# A minibinder for leucine-rich repeat-containing protein 6

The binder covers a surface of leucine-rich repeat-containing protein 6 made of a short strand, neighbouring loops and helical turns, where leucines mingle with charged side chains. All structures and binding effects described here are computed, and none is measured.

Target sequence: MVRITEDMVRKRSEHNEMQISTLEEISLHQQDIERLEYLDKWCRDLKILYLQSNLIPKIENVGRLKKLEYINLALNNVEKIENLEGCESLKKLDLTVNFVGELTSVESLKGLYNFREL

Starting binder: GYEFIEVLESPATDEFVAEIFRKFKNIFYIEVDEEEGALNIYLVDKDGNEVKLKARFLDIDGEEYLKVEVYRRVN

Structure prediction before any mutation:
Amino acid sequence: MVRITEDMVRKRSEHNEMQISTLEEISLHQQDIERLEYLDKWCRDLKILYLQSNLIPKIENVGRLKKLEYINLALNNVEKIENLEGCESLKKLDLTVNFVGELTSVESLKGLYNFREL
Amino acid sequence: GYEFIEVLESPATDEFVAEIFRKFKNIFYIEVDEEEGALNIYLVDKDGNEVKLKARFLDIDGEEYLKVEVYRRVN
Repeated sequence: MVRITEDMVRKRSEHNEMQISTLEEISLHQQDIERLEYLDKWCRDLKILYLQSNLIPKIENVGRLKKLEYINLALNNVEKIENLEGCESLKKLDLTVNFVGELTSVESLKGLYNFREL
Repeated sequence: GYEFIEVLESPATDEFVAEIFRKFKNIFYIEVDEEEGALNIYLVDKDGNEVKLKARFLDIDGEEYLKVEVYRRVN
């Protein structure tokens, strides 16, 4: 099981003097990542997150990323849009080639509507 | 681009939301329309057509409504 590690993130923060806590953009594409985790603890300043072409089945552990504006989860295994209520700055979400079929509740739809205070 | 097809508007209930989305296969992109205060949801219908739903909540006399404008991509 490939999990996100601090070393993996730090290697991609070279342009930010290896400081991950102030990192605003990261690409973790094509790492065979199987779970979205830790970034909301380590990288609180993230604005742009590229996660395409992984094996992520669930959107989770992103709610503390208050500055996050864009998530690319194209080519993953996501089935449901959830757990995004805390991403107060989120503007765009790419789910190309996933398994997300439907929304079934007002709550789920309102969660998406509150990406930004409209 | 996208051509307007219809508007669906009803009190905002789980049943109405589920009815709308049952008609489609998958959601592939979501963005906020800041100018109109709406959510643009891009998805594919059962025939493979790309569709955009522009959704917004309305307060009408203290009751919450959901308005969804349906657009279909034309090439």

The binder has 75 residues, so any higher number belongs to the target. Each candidate is made from the current lead, initially the starting binder, and its substitutions are kept only if it takes over.

## The helix and second strand

What happens with Asp14Pro in the binder's helix and Val32Lys in its second strand? The predicted effect is negative, and no reliable binding arrangement emerges. Asp14 hydrogen-bonds to the backbone of target Val106, which proline cannot do. Val32 lies against Phe115, where lysine's charge may be unwelcome. Either could be responsible.

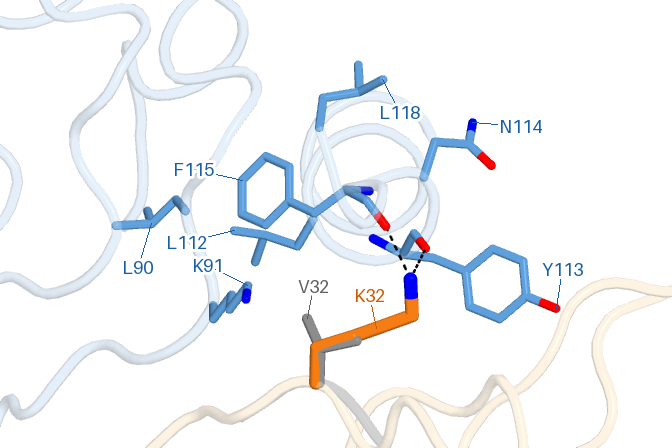
Val32Lys near target Leu90, Lys91 and Phe115, with the old side chain gray, the new one orange and target residues blue. The close-ups each come from a single predicted structure, whose polar contacts are dashed; only those that persist from model to model count as bonds in the text.

What about Ala12Met and Thr13Phe, in the loop before the helix? Both are predicted to be tolerated, without gain. Phe13 settles against Val106, which threonine only grazes, while Met12 finds no lasting partner. Losses elsewhere, including Asp14's hydrogen bond, may cancel the added contact.

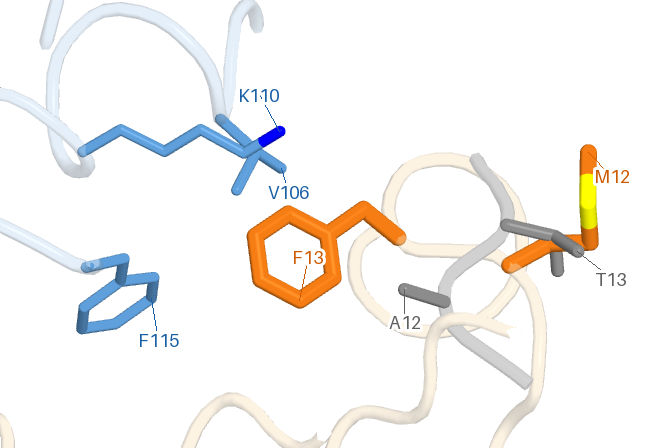
Thr13Phe and Ala12Met with target Val106, Lys110 and Phe115.

## The face of the sheet

How does the binder respond to Asn26His in strand 2 with Leu39Ala and Ile41Phe in strand 3? Predicted affinity hardly moves. Position 26 stays peripheral. Ala39 keeps Tyr113 but loses Leu112, while the larger Phe41 reaches Leu103, Leu109 and Leu112, so one side chain may be filling in for the other.

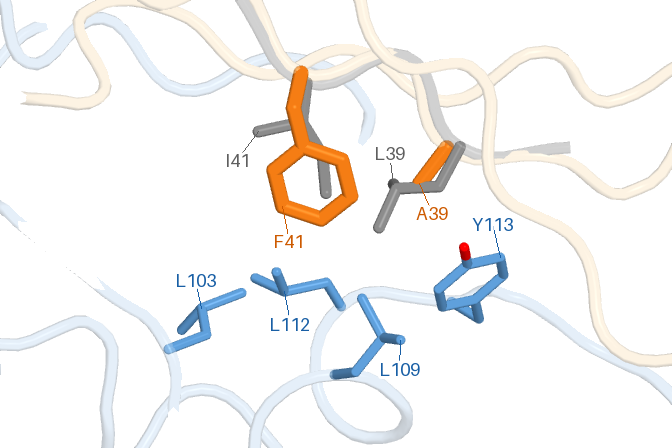
Leu39Ala and Ile41Phe with target Leu103, Leu109, Leu112 and Tyr113.

What do Ile27Pro and Phe28Tyr do to strand 2? The modelled interaction stays about the same. Proline still meets Ile81 and Val100, but gives up Leu103 and the backbone hydrogen bond to Val100, which therefore seems dispensable here. Tyr28 keeps phenylalanine's backbone pairing with Leu95 and Thr96.

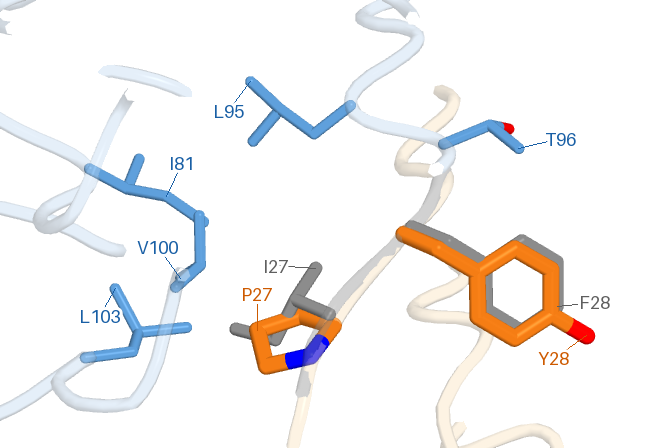
Ile27Pro and Phe28Tyr beside target Ile81, Leu95, Thr96, Val100 and Leu103.

Suppose the sheet takes Phe28Lys, Glu31Lys and Leu39Met: what follows? This candidate is expected to be a much weaker binder, and it cannot be placed with confidence. Glu31 sits at the fringe of target Lys91 and Lys92, so extra positive charge on this strand may be repelled. Methionine could also disturb Leu39's fit against Leu112 and Tyr113.

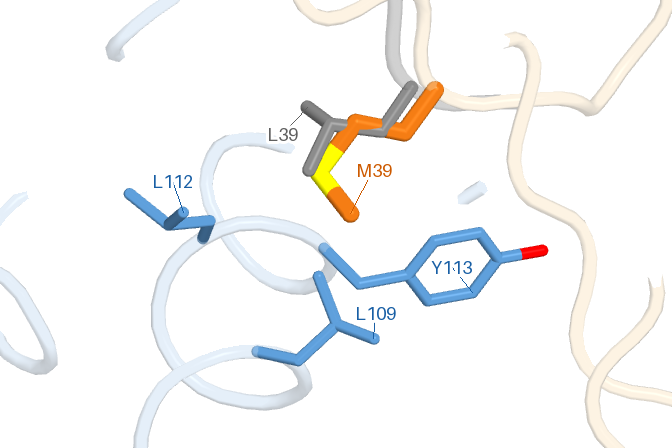
Leu39Met, laid onto the earlier design's pose, with target Leu109, Leu112 and Tyr113.

And Ile27Gln together with Phe57Arg in strand 4? Predicted affinity falls, leaving the binder's position uncertain. Ile27 rests on a nonpolar patch, and Phe57 on Val106, Leu109, Lys110 and Tyr113. Both replacements bring polar groups to these sites, and arginine may also be repelled by Lys110.

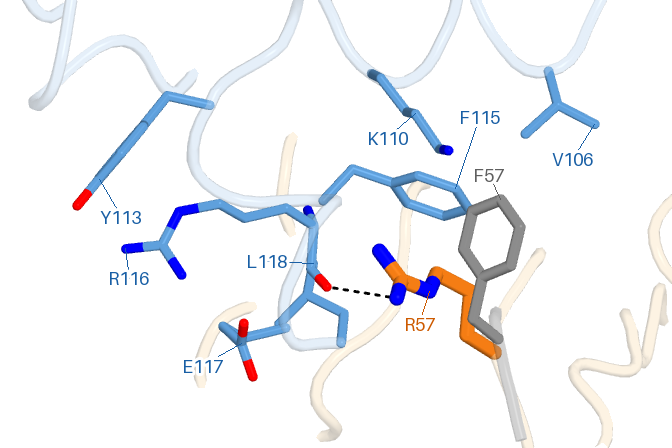
Phe57Arg with target Val106, Lys110, Tyr113 and Arg116.

## The loop after strand 2 and the helix

What comes of Val17Ile in the helix, Glu34Arg in the loop and Leu66Lys in strand 5? The modelled interaction gets much stronger, and this candidate becomes the current lead. The binder shifts on the target. Where Glu34 forms a salt bridge with Arg116, Arg34 hydrogen-bonds to the backbone of Glu88, Leu90 and Leu112, plausibly because its broad tip can donate to several carbonyls at once.

Lys66 exchanges leucine's contact with Leu109 for a salt bridge with Glu107. Ile17 lies against Thr104 and Glu107, in place of valine's Leu103, Ser105 and Val106. All three substitutions are carried forward, though their shares of the gain are unknown.

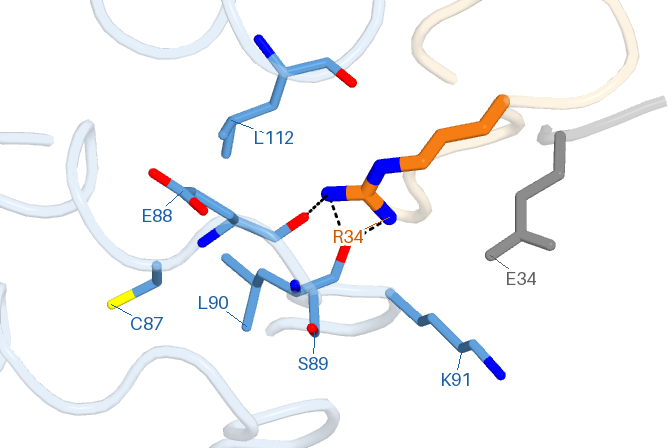
Glu34Arg, with the old binder laid onto the new pose, near target Glu88, Ser89, Leu90 and Leu112.

How do Ala18Thr in the helix and Ala38Ser in strand 3 fare? They are predicted to be highly damaging. The alanines only brush Thr104 and Tyr113, and their replacements make little contact either. The binder shifts, with Ile17 leaving Glu107 and Phe21 leaving Val106, but the local contacts do not explain so large a loss.

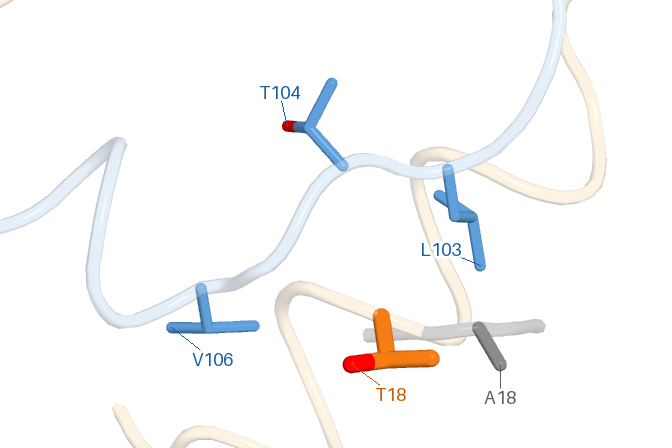
Ala18Thr with target Leu103, Thr104 and Val106.

## Around binder position 27

What if Ile27Val and Phe28Val are joined by Asp59Ser in strand 4? Predicted affinity falls sharply. In the current lead, Ile27 touches Ile81, Leu103 and Val106 and pairs with the backbone of Val100; the shorter valine retains only Leu103. Val28 keeps its backbone pairing, and position 59 has no steady partner either way. Binder Asp14 also ends up near the like-charged Glu107, which may add to the cost.

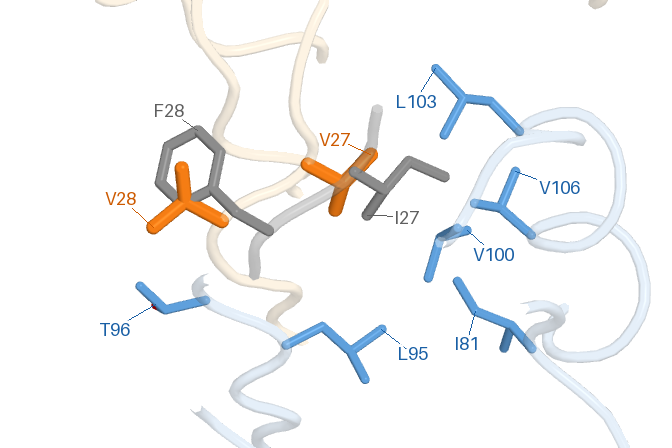
Ile27Val and Phe28Val with target Ile81, Thr96, Val100, Leu103 and Val106.

Where do Ile27Met and Tyr29Gly, both in strand 2, lead? The predicted effect is strongly negative, with no dependable placement. Methionine stays nonpolar but changes the shape facing Leu103. Glycine removes the ring lying along Lys92, Leu93 and Asp94, and its flexibility may loosen the strand.

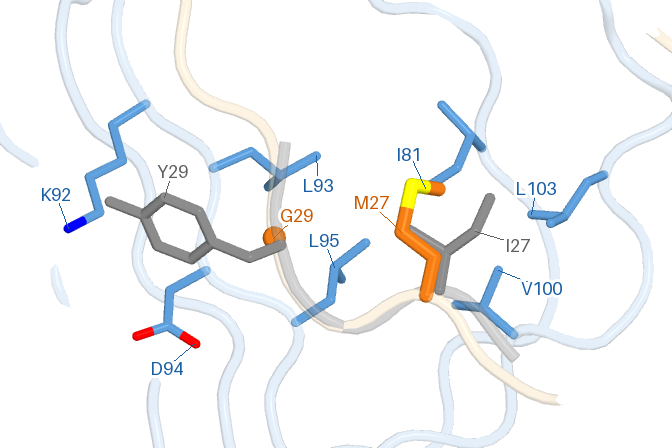
Ile27Met and Tyr29Gly with target Ile81, Lys92, Leu93, Asp94 and Leu103.

What is the effect of Phe21Ser in the helix, Lys25Glu in strand 2 and Ala55Ile in strand 4? A weaker binder is expected. Phe21 covers Leu103, Thr104 and Val106, whereas serine scarcely reaches Leu103. Positions 25 and 55 remain marginal, so the lost ring is the likeliest cause, although binder Ile20 and Leu53 now contact Leu103.

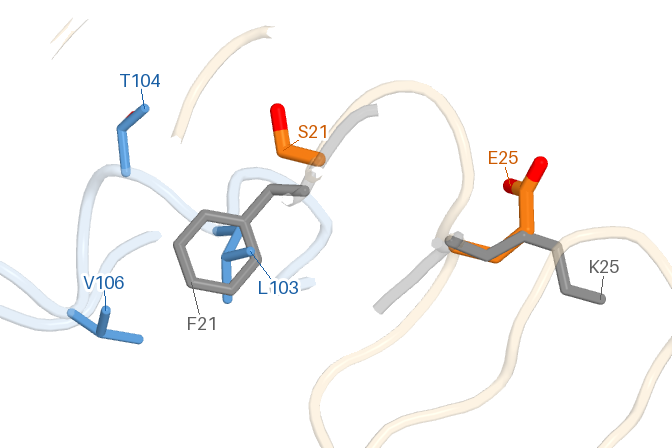
Phe21Ser and Lys25Glu with target Leu103, Thr104 and Val106.

How about Phe4Leu in strand 1 with Ile27Glu? The modelled interaction gets far weaker. Position 4 has no lasting target contact before or after. Glu27 leaves isoleucine's nonpolar patch for Thr96 as the binder shifts, which suggests that the patch accommodates a carboxylate poorly.

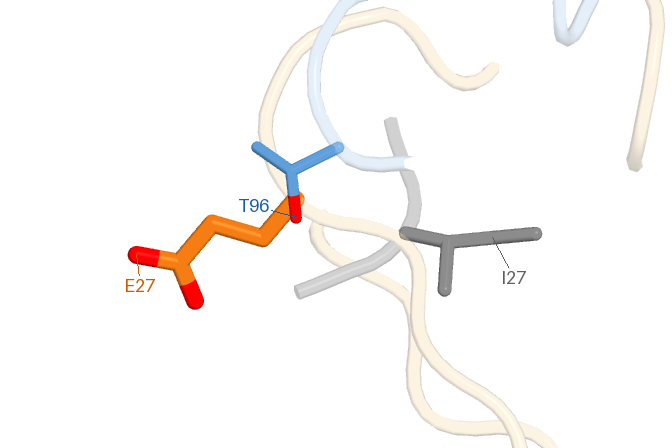
Ile27Glu, with the old binder laid onto the new pose, beside target Thr96.

## From strand 2 into strand 3

What do Ile30Tyr in strand 2 and Gly37Arg in strand 3 bring? A large fall in predicted affinity, and no trustworthy complex. Ile30 pairs with the backbone of Leu93 and nestles among Ile81, Leu93 and Leu109, where tyrosine may be too bulky. Arginine could also crowd Tyr113, which Gly37 just grazes.

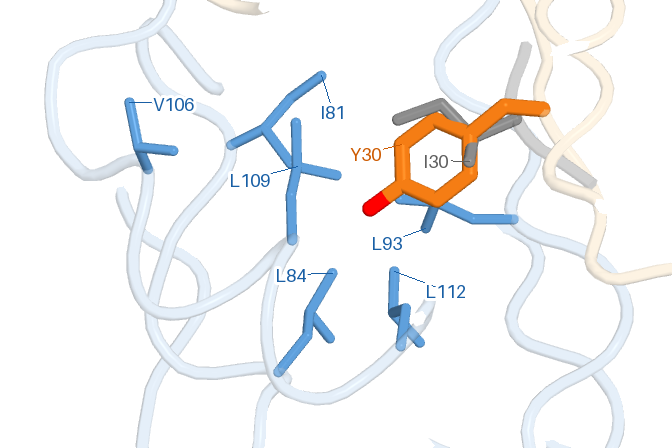
Ile30Tyr among target Ile81, Leu93, Leu109 and Leu112.

What happens when Arg34Leu accompanies Phe21Ile and Ala55Ser? The combination is predicted to be very damaging. Leu34 touches Phe115, but its side chain cannot supply arginine's hydrogen bonds. Ile21 keeps Leu103 while losing Thr104 and Val106, and Ser55 loses a faint contact with Tyr113. The changes at 21 and 34 could both matter.

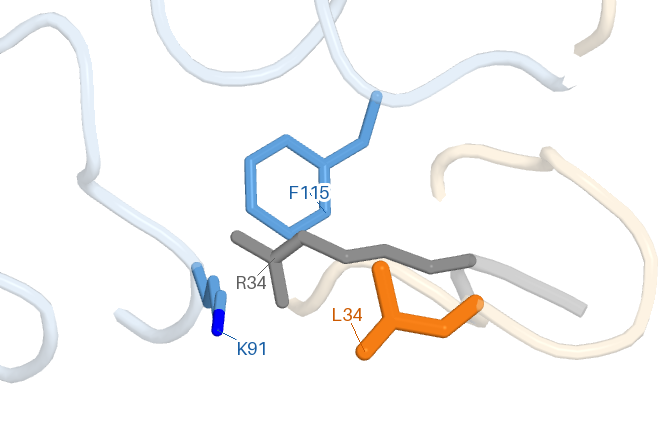
Arg34Leu, with the old binder laid onto the new pose, near target Lys91 and Phe115.

How does the pairing of Ile17Asn with Val32Glu turn out? It is expected to give a far weaker binder, whose position is unresolved. Val32 sits among Leu90, Lys91, Leu112 and Tyr113, where burying a charge is probably costly. Asparagine also offers less nonpolar surface than Ile17 presents to Thr104 and Glu107.

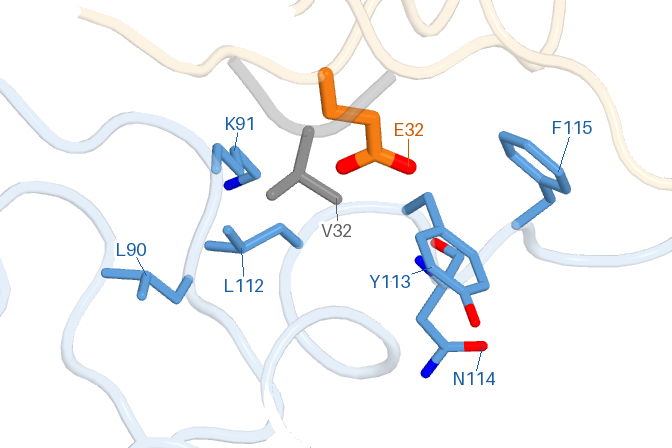
Val32Glu among target Leu90, Lys91, Leu112 and Tyr113.

What about two tyrosines, Arg34Tyr and Leu39Tyr? The predicted effect is heavily negative, and no convincing arrangement is found. A single hydroxyl is unlikely to replace Arg34's hydrogen bonds, and a ring may not fit where Leu39 meets Leu109 and Tyr113.

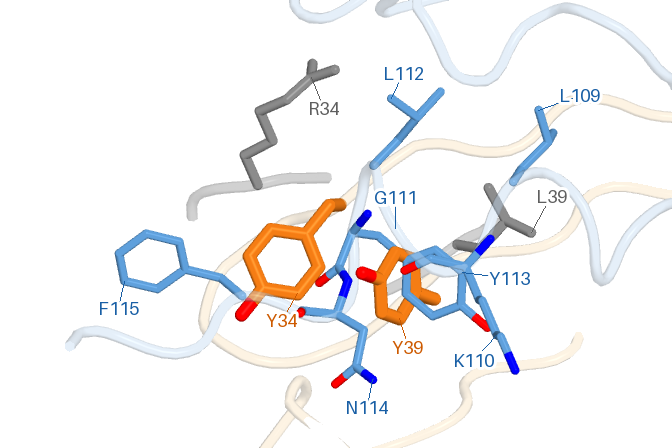
Arg34Tyr and Leu39Tyr, laid onto the earlier design's pose, with target Leu109, Leu112 and Tyr113.

## Across strands 2, 4 and 5

What results from Phe28Met in strand 2 and Phe57His in strand 4? The pair is predicted to be advantageous, and both are carried into a new current lead. Met28 preserves the backbone pairing with Leu95 and Thr96 and adds a hydrogen bond to Thr96. Phe57 lies against Lys110, Tyr113 and Asn114; histidine stays against Lys110 and makes a backbone-mediated hydrogen bond with Tyr113. These polar links may outweigh Ile27's loss of Ile81 and Val106, but neither substitution is tested alone.

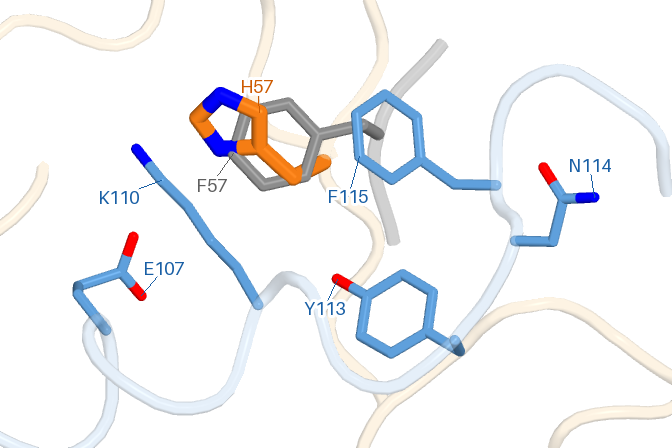
Phe57His with target Lys110, Tyr113 and Asn114.

And if Ala18Lys, Val32Ala and Lys66Leu are made together? Predicted affinity drops steeply, and the binder shifts. Lys18 gains contact with Thr104, but Ile17 and Phe21 lose it. Ala32 keeps its backbone bond to Lys91 and touches Phe115, yet no longer reaches Leu90, Leu112 or Tyr113. Leu66 forfeits the Glu107 salt bridge. The emptier pocket and missing charge pair may both contribute.

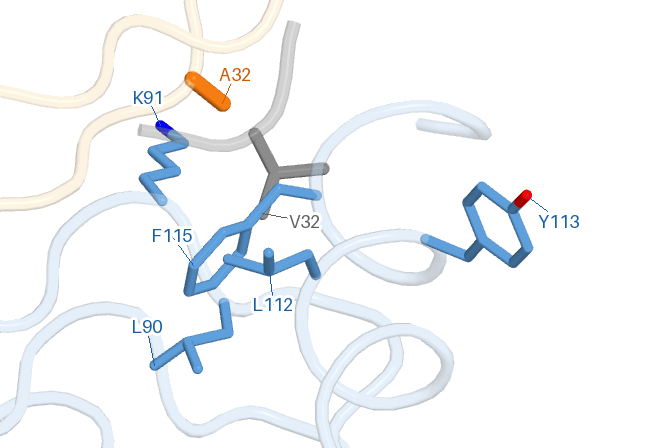
Val32Ala with target Leu90, Lys91, Leu112, Tyr113 and Phe115.

What do Asn26Met, Ile27Tyr and His57Phe do? The modelled interaction gets much weaker, again with a shifted binder. Met26 remains peripheral, and Tyr27 gives up Leu103 for a glancing contact with Thr96. Phe57 trades histidine's Lys110 contact and Tyr113 hydrogen bond for Val106 and Leu109. Since phenylalanine serves at 57 in earlier leads, Tyr27 is the stronger suspect.

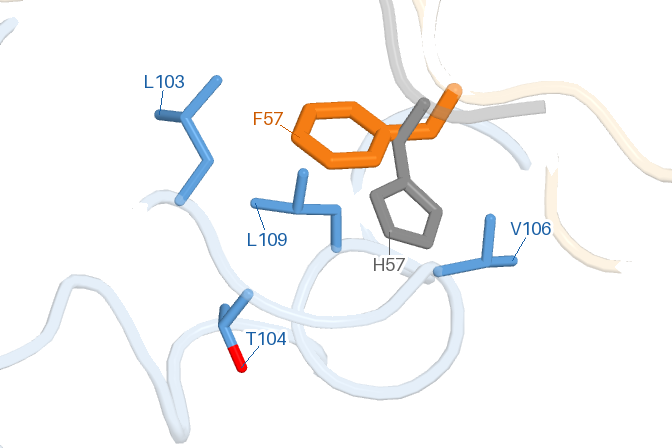
His57Phe, with the old binder laid onto the new pose, near target Leu103, Val106 and Leu109.

## The whole interface

The best design carries Val17Ile, Phe28Met, Glu34Arg, Phe57His and Leu66Lys. It has a confidently modelled interface and is expected to be a much stronger binder than the starting design.

Final binder: GYEFIEVLESPATDEFIAEIFRKFKNIMYIEVDREEGALNIYLVDKDGNEVKLKARHLDIDGEEYKKVEVYRRVN

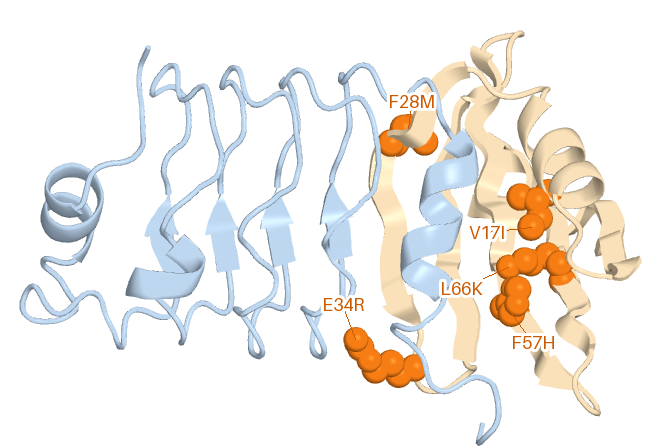
The final complex, with the target pale blue, the binder pale orange and side chains that differ from the start as orange spheres.

So what does this target want? Because substitutions come in groups, the preferences at single positions are inferences. The predictions favor a binder strand whose backbone, at positions 28, 30 and 32, pairs with the target between Lys91 and Thr96. They favor compact nonpolar side chains at 30 and 32, with Tyr29 lying across Lys92 and Asp94. Leucine suits 39, although alanine is tolerated alongside Phe41. Isoleucine at 17, phenylalanine at 21 and isoleucine at 27 cover the region from Leu103 to Glu107; proline is the only replacement at 27 seen in a candidate that holds level.

Around this core, the predictions favor well-placed polar groups: arginine at 34 for the target's backbone carbonyls, histidine at 57 beside Tyr113, Glu64 opposite Lys110 and lysine at 66 opposite Glu107. They argue against charge at 27 or 32, smaller side chains at 21, 29 or 32, tyrosine at 27, 30 or 39, and trading Arg34 for leucine or tyrosine.